The target is a DUF2849 domain-containing protein from a Rhodospirillaceae bacterium.

Target sequence: MKSPQVITANRLKDGDVVYLTPENKWSEKIDDAIVARSDEDIAAFMTIAKQAIKDLEIIDPYEFDVEHSGKELKPISMREIIRAAGPTIRRDLGKQARNE

Starting antibody Fv, numbered sequentially along each chain: VH: QVHLEESGGGLVKPGGSLRLSCVASGFTFSDYVMSWIRQAPGKGLEWLSYISSSGNTISNADSMKGRFTISRDNARSSLYLQVHSLRVEDTAVYYCARILFDESLVDYYFDHWGQGTLVTVSS VL: QSALTQPPSASGTPGQRVTISCSGSSSNIDGRRVHWYQQLPGTAPKLLIYSDNNRPSGVPDRFSGSRSGTSASLAISGLRSEDEADYYCAAKSLLPTRFVFGTGTKVTVL

The two are predicted to dock like this:
Amino acid sequence: MKSPQVITANRLKDGDVVYLTPENKWSEKIDDAIVARSDEDIAAFMTIAKQAIKDLEIIDPYEFDVEHSGKELKPISMREIIRAAGPTIRRDLGKQARNE
Amino acid sequence: QVHLEESGGGLVKPGGSLRLSCVASGFTFSDYVMSWIRQAPGKGLEWLSYISSSGNTISNADSMKGRFTISRDNARSSLYLQVHSLRVEDTAVYYCARILFDESLVDYYFDHWGQGTLVTVSS
Amino acid sequence: QSALTQPPSASGTPGQRVTISCSGSSSNIDGRRVHWYQQLPGTAPKLLIYSDNNRPSGVPDRFSGSRSGTSASLAISGLRSEDEADYYCAAKSLLPTRFVFGTGTKVTVL
């Protein structure tokens, strides 16, 4: 069983860290992300990401490992924890601010 | 053969509004990001806005904030620019352009342009 | 808005080589990809060079482009009277992504 993964990118219009959602949109909230559980899922989601690149919506899409903590998704790597807590913490009450 | 035809320009007084249109033919319009670019008389090119193929993503130049709205109608193969609160400095030829994504180079550029529509803002 | 700086004019006689520089602020501009557009008198711009040094079909090989860092150059070899036009470089900013044009260069054939 492959570890659960999500797709992240940077949004072109504002530079924000974003995640692919089940609606084929891009959200700043990792908890909105669609979860890939197979290589077939990753291939399908990366095809959607390639279309979003073509549309000048996002750049640099890639998958990374997550784990469930209740309803929340937690990145396994420190790089992705930092990206998910991101530049929006102090201004728009990001996930980190909401927790304390 | 790719063709882009702008219309809707004309003479308008300061404070007025216009709706510019661009009708596309010779390609599948709904597959392409589209853009507006303008050129004041005797001046250079100024990028205004782009809109994604679905219309879901819009990016505007800072100078357009609040006064210009880009939209598209894929069923009619048409791109629009609604311009409000026009000023004399908005006098320009307005071009419709197609953005090509070059997959091999991972790059974007304006590969086809219309001939433009003139907007003159004068009291 | 950021602009890319070009000389306002350049000239040559038929057969000569003319070069046009394009430079911009490195902090605002994706210095990896520069495009060039030709605007003949009274007409819309047309793509001349894309992604630094690539020619679209139909553009003669006497047009060439190059880029080093924040500086790009368009060269016209074997200058002809039909090359008399305005030339614009273009690039995009990184994030947020916006398109930026150069100030334009009028090429005159003497």

All structures and binding changes here are computed predictions, and none has been checked by measurement.

## Mutant 1

What does Y to D at heavy position 108 do to the starting design?

Result: Computed binding goes down sharply, and the starting sequence remains the working design. Heavy Y108 lies against target I53 and L56 and hydrogen-bonds to the I53 backbone. The mutant cannot be placed reliably on the target, but a short, charged aspartate is probably a poor cover for these hydrophobic side chains.

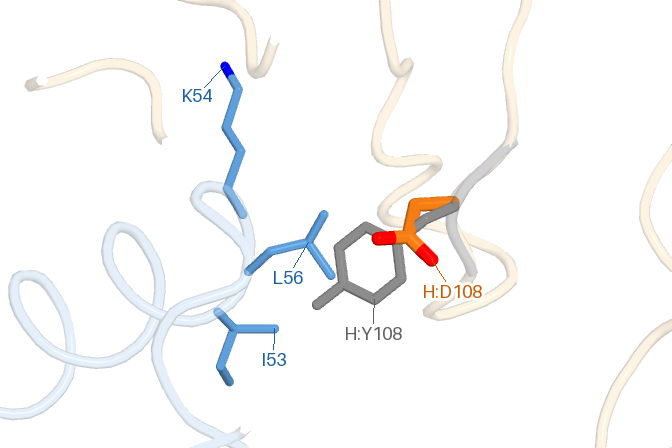
Y to D at heavy position 108, laid onto the earlier pose near target I53, K54 and L56, with the old side chain gray, the new one orange and target residues blue. In every panel, a dashed line is a polar contact in that particular model; the description keeps to bonds found in a majority of the models.

## Mutant 2

How does M compare with F at heavy position 101?

Result: The substitution is predicted to be very harmful and is dropped. Heavy F101, in CDR-H3, rests on target I53 and K54. Methionine leaves the binding geometry uncertain. It is hydrophobic too, so the flat, rigid shape of the ring may be what is missing.

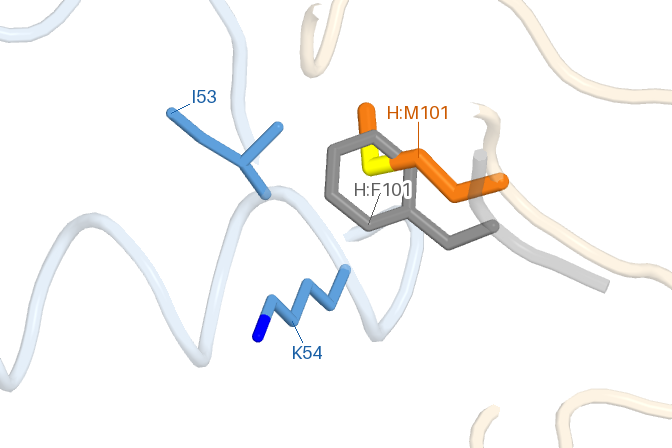
F to M at heavy position 101, with target I53 and K54.

## Mutant 3

What about F to L at heavy position 101?

Result: Computed binding falls steeply, so F stays. Leucine still touches target K54 but loses I53, and light L95 loses contact with target G15. The smaller side chain seems unable to span both of the ring's partners.

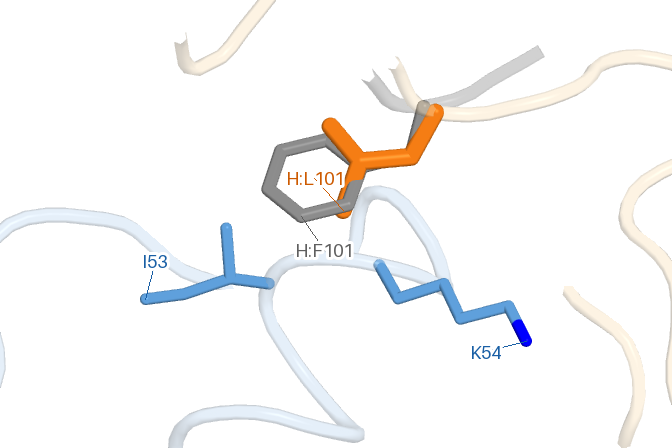
F to L at heavy position 101, with target I53 and K54.

## Mutant 4

What follows from V to T at heavy position 33?

Result: Computed binding goes down, and V is retained. Heavy V33, in CDR-H1, sits against target D55 and L56. Threonine trades that packing for a hydrogen bond to D55, while heavy T57 gains one to target E57. The new bonds apparently do not repay the lost nonpolar contact, perhaps because these polar groups already bond well to water.

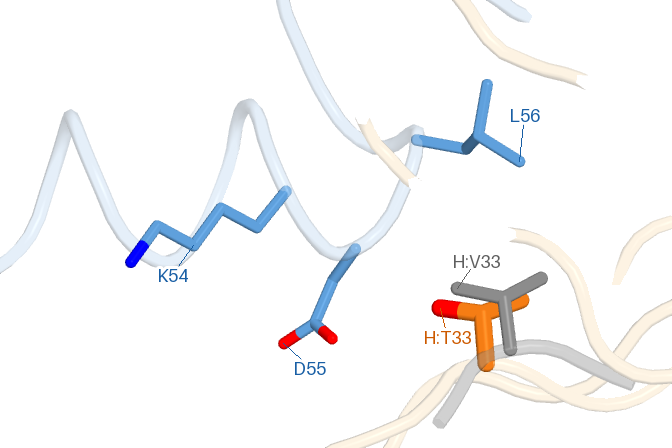
V to T at heavy position 33, with target K54, D55 and L56.

## Mutant 5

How does S to L at heavy position 52 fare?

Result: It is predicted to be very harmful and is discarded. Heavy S52, in CDR-H2, fits against target D55. No dependable arrangement emerges with leucine, which may be too bulky and nonpolar beside that carboxylate.

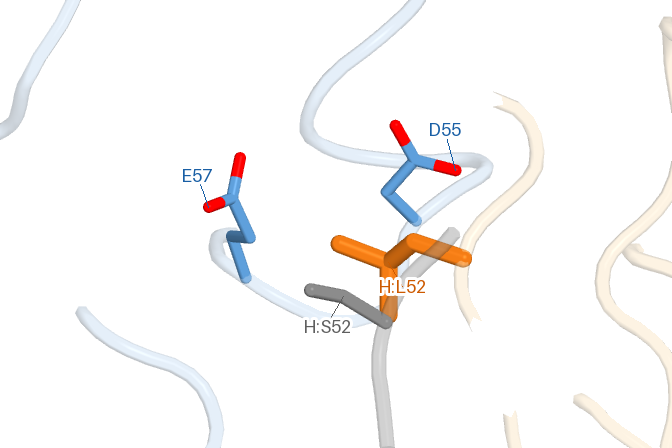
S to L at heavy position 52, with target D55 and E57.

## Mutant 6

What happens with Y to F at heavy position 108, together with L to Y at light position 95, P to F at light 96 and F to V at light 99?

Result: Computed binding drops a long way, and none is kept. In the working design, heavy Y108 contacts target I53 and L56. Light L95 touches target N10, L12 and G15, light P96 meets target D14, and light F99 meets target L56. The mutant's placement is unreliable, and the blame cannot be assigned to any one substitution.

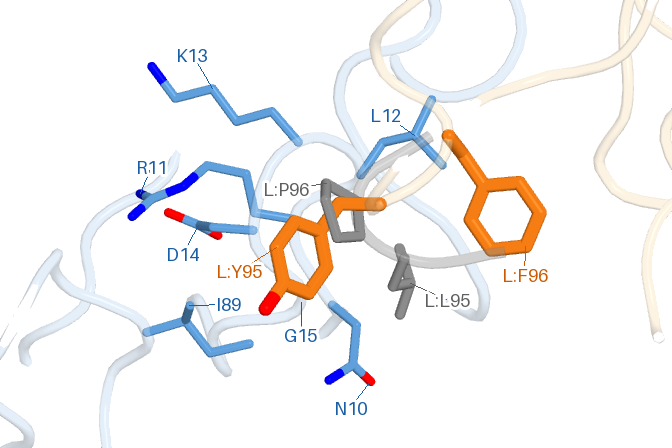
L to Y at light position 95 and P to F at light 96, with target N10 through G15 and I89.

## Mutant 7

What is the effect of F to V at heavy position 101?

Result: A large loss of binding is predicted, so F remains. The model gives no trustworthy complex, and valine is probably too short to cover target I53 and K54. Taken with methionine and leucine, this suggests that hydrophobicity alone is not enough here.

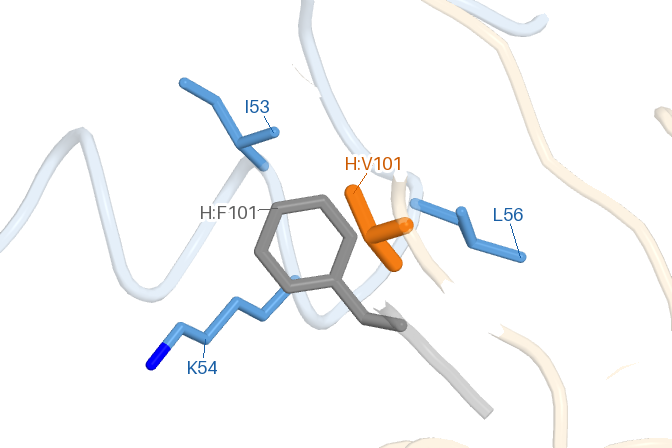
F to V at heavy position 101, with target I53, K54 and L56.

## Mutant 8

What does F to W at light position 99 change?

Result: The substitution is predicted to be harmless but no real help, and it is not adopted. Both rings lie against target L56, and heavy S59 picks up a contact with target K13. This CDR-L3 site appears to have room for a larger aromatic without rewarding it.

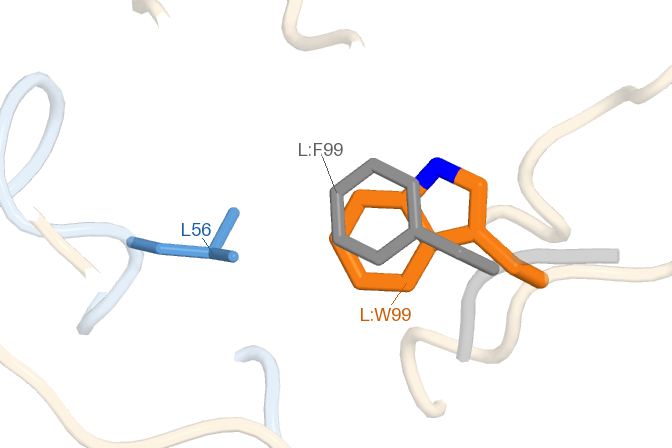
F to W at light position 99, with target L56.

## Mutant 9

How does binding respond to S to R at heavy position 53?

Result: Computed binding goes up, and this mutant becomes the working design. Heavy S53 hydrogen-bonds to target D55 through both backbone and side chain. Arginine keeps the backbone bond, forms a salt bridge with D55 and packs against target K54 and D55. It also reaches target Q51, bonding to its side chain and backbone. These additions seem to outweigh the nearby positive charge of K54.

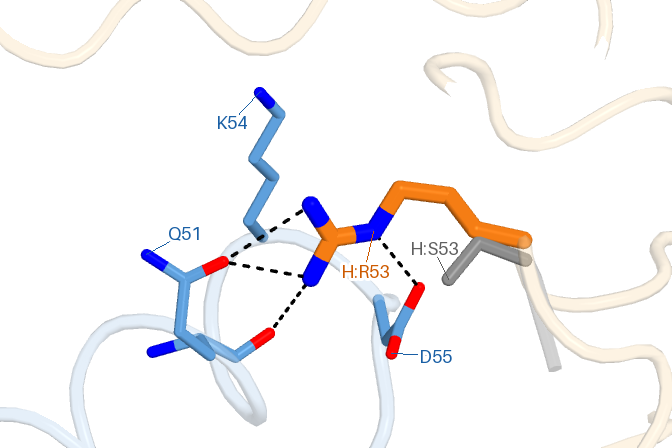
S to R at heavy position 53, with target Q51, K54 and D55.

## Mutant 10

What comes of D to E at heavy position 107 and Y to H at heavy 108, combined with L to W at light position 95 and T to V at light 97?

Result: The set is predicted to be helpful, and all four enter the working design. Heavy 107 makes no steady target contact either way. Heavy H108 keeps tyrosine's contacts with target I53 and L56 and adds a hydrogen bond to the target K54 backbone. Light W95 touches target N10, G15 and I59, as leucine does, but loses L12. Light V97 still leans on target L12, without threonine's backbone hydrogen bond to it.

The binder also shifts, costing heavy R53 its packing on target D55 and light P96 its contact with target D14. With so much moving, the credit belongs to the group.

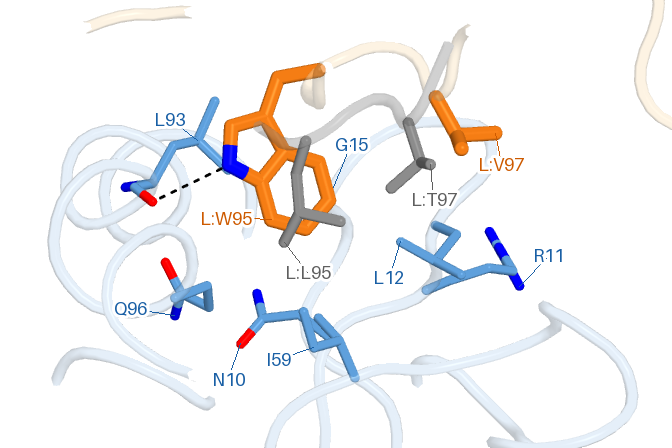
L to W at light position 95 and T to V at light 97, with the old binder laid onto the new pose near target N10, R11, L12, G15 and I59.

## Mutant 11

What does V to P at light position 97 do?

Result: Computed binding goes down, so V stays. Proline keeps the contact with target L12 and adds one with K13, so the contacts do not explain the loss. Its ring may restrict the CDR-L3 backbone unfavorably.

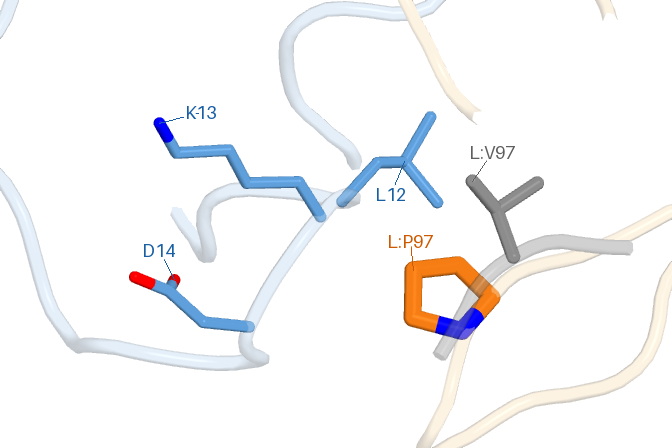
V to P at light position 97, with target L12, K13 and D14.

## Mutant 12

How does K to L at light position 92 turn out?

Result: This substitution is predicted to be helpful and joins the working design. Both side chains only graze target L56, and heavy I99 loses its contact with that residue, so the contacts offer no clear reason. Removing a charge beside a hydrophobic patch, or improving packing within the antibody, could contribute.

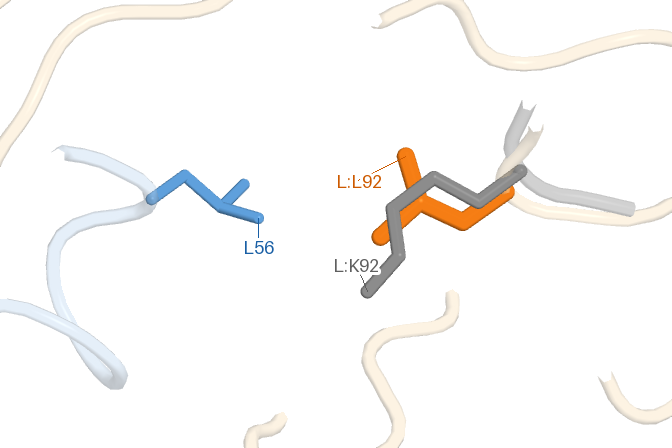
K to L at light position 92, with target L56.

## Mutant 13

What is the effect of L to A at light position 94?

Result: Computed binding declines, and L is kept. Light L94 nestles against target L12, whereas alanine makes no lasting target contact. Its methyl group is probably too short to maintain this hydrophobic pairing.

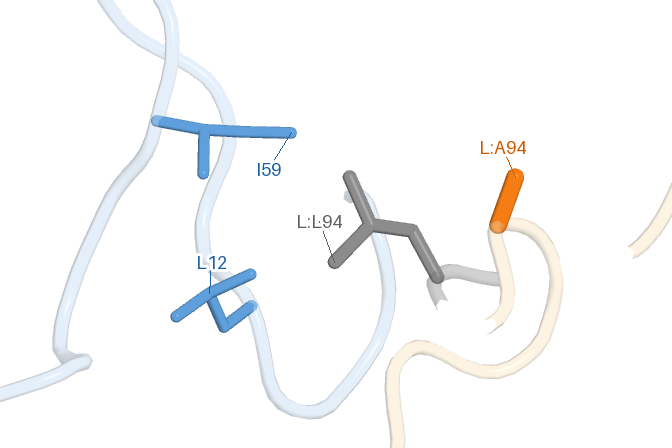
L to A at light position 94, with target L12 and I59.

## Mutant 14

What happens with Y to I at heavy position 50 and E to Y at heavy 103, plus R to K at light position 32 and F to V at light 99?

Result: The combination is predicted to be very harmful and is set aside. Heavy I50 still touches target L56 but lacks tyrosine's hydrogen bond to its backbone. Heavy Y103 gives up glutamate's salt bridge with target K50, though it hydrogen-bonds to K50 and Q51. Light K32 loses a faint contact with target I59, and light V99 no longer reaches target L56.

Elsewhere, heavy R53 loses its bonds to target Q51. Gains, including a bond from heavy T57 to the target L56 backbone, apparently fail to compensate. No single cause is isolated.

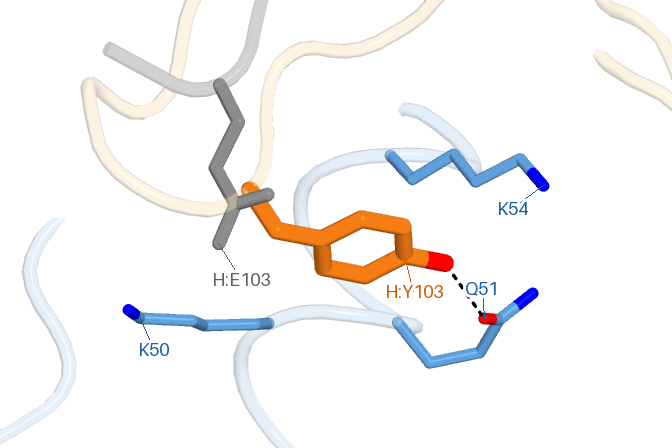
E to Y at heavy position 103, with target K50, Q51 and K54.

## Mutant 15

What follows from D to G at heavy position 31, R to Q at heavy 53 and F to G at heavy 101, along with F to W at light position 99?

Result: Computed binding goes far down, leaving the working design unchanged. Heavy G31 loses a marginal contact with target K54. Heavy Q53 keeps the backbone bond to target D55 but lacks the salt bridge and the bonds to target Q51. Heavy G101 loses target I53 and only brushes K54. Light W99 has no steady contact, and the salt bridge from heavy E103 to target K50 disappears. The single substitutions at heavy 53 and 101 make those positions likely contributors, though their shares are unknown.

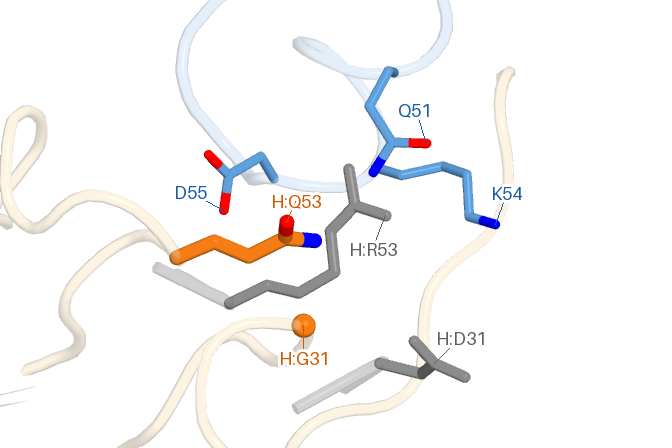
R to Q at heavy position 53 and D to G at heavy 31, with target Q51, K54 and D55.

## Mutant 16

How does I compare with T at heavy position 57?

Result: Computed binding holds about level, and T stays. Either side chain rests against target E57, suggesting that the hydroxyl matters little here.

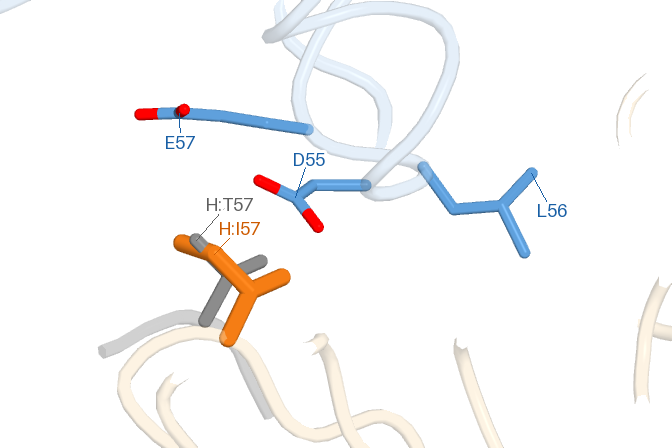
T to I at heavy position 57, with target D55, L56 and E57.

## Mutant 17

What does H to Y at heavy position 108, restoring the starting residue, do?

Result: It is predicted to be harmless, with no clear gain, so H remains. Tyrosine preserves the packing on target I53 and L56 and the bond to the I53 backbone, but lacks the bond to K54. Heavy V106 gains contact with target I59, while heavy E103 loses its salt bridge to target K50. Histidine alone is therefore unlikely to explain the gain in mutant 10.

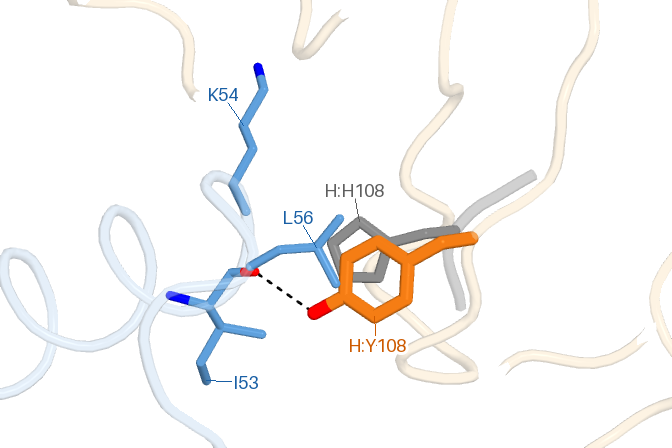
H to Y at heavy position 108, with target I53, K54 and L56.

## What the predictions favor

Mutant 12 is the best design overall, with a confidently modelled interface and computed binding far above the start. It carries S to R at heavy 53, D to E at heavy 107, Y to H at heavy 108, K to L at light 92, L to W at light 95 and T to V at light 97.

Final sequence: VH: QVHLEESGGGLVKPGGSLRLSCVASGFTFSDYVMSWIRQAPGKGLEWLSYISRSGNTISNADSMKGRFTISRDNARSSLYLQVHSLRVEDTAVYYCARILFDESLVEHYFDHWGQGTLVTVSS VL: QSALTQPPSASGTPGQRVTISCSGSSSNIDGRRVHWYQQLPGTAPKLLIYSDNNRPSGVPDRFSGSRSGTSASLAISGLRSEDEADYYCAALSLWPVRFVFGTGTKVTVL

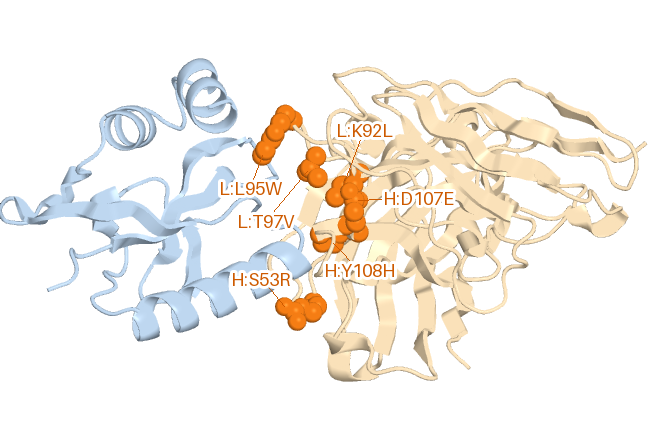
The final complex, with the target pale blue, the binder pale orange and side chains that differ from the start as orange spheres.

Around target I53, K54 and L56, the predictions favor rings: F at heavy 101, H or Y at heavy 108, and F at light 99, where W alone is tolerated. Heavy 108 and heavy Y50 also hydrogen-bond to the target backbone. Target D55 suits R at heavy 53, with small S and nonpolar V alongside at heavy 52 and 33. Heavy E103 complements target K50, although it is never changed alone.

Around target L12, the favored design places hydrophobic L94, W95 and V97 from the light chain. Leucine is preferred to lysine at light 92, for uncertain reasons, and heavy 57 accepts T or I.

The predictions argue against aliphatic replacements at heavy 101, aspartate at heavy 108, leucine at heavy 52, threonine at heavy 33, alanine at light 94 and proline at light 97.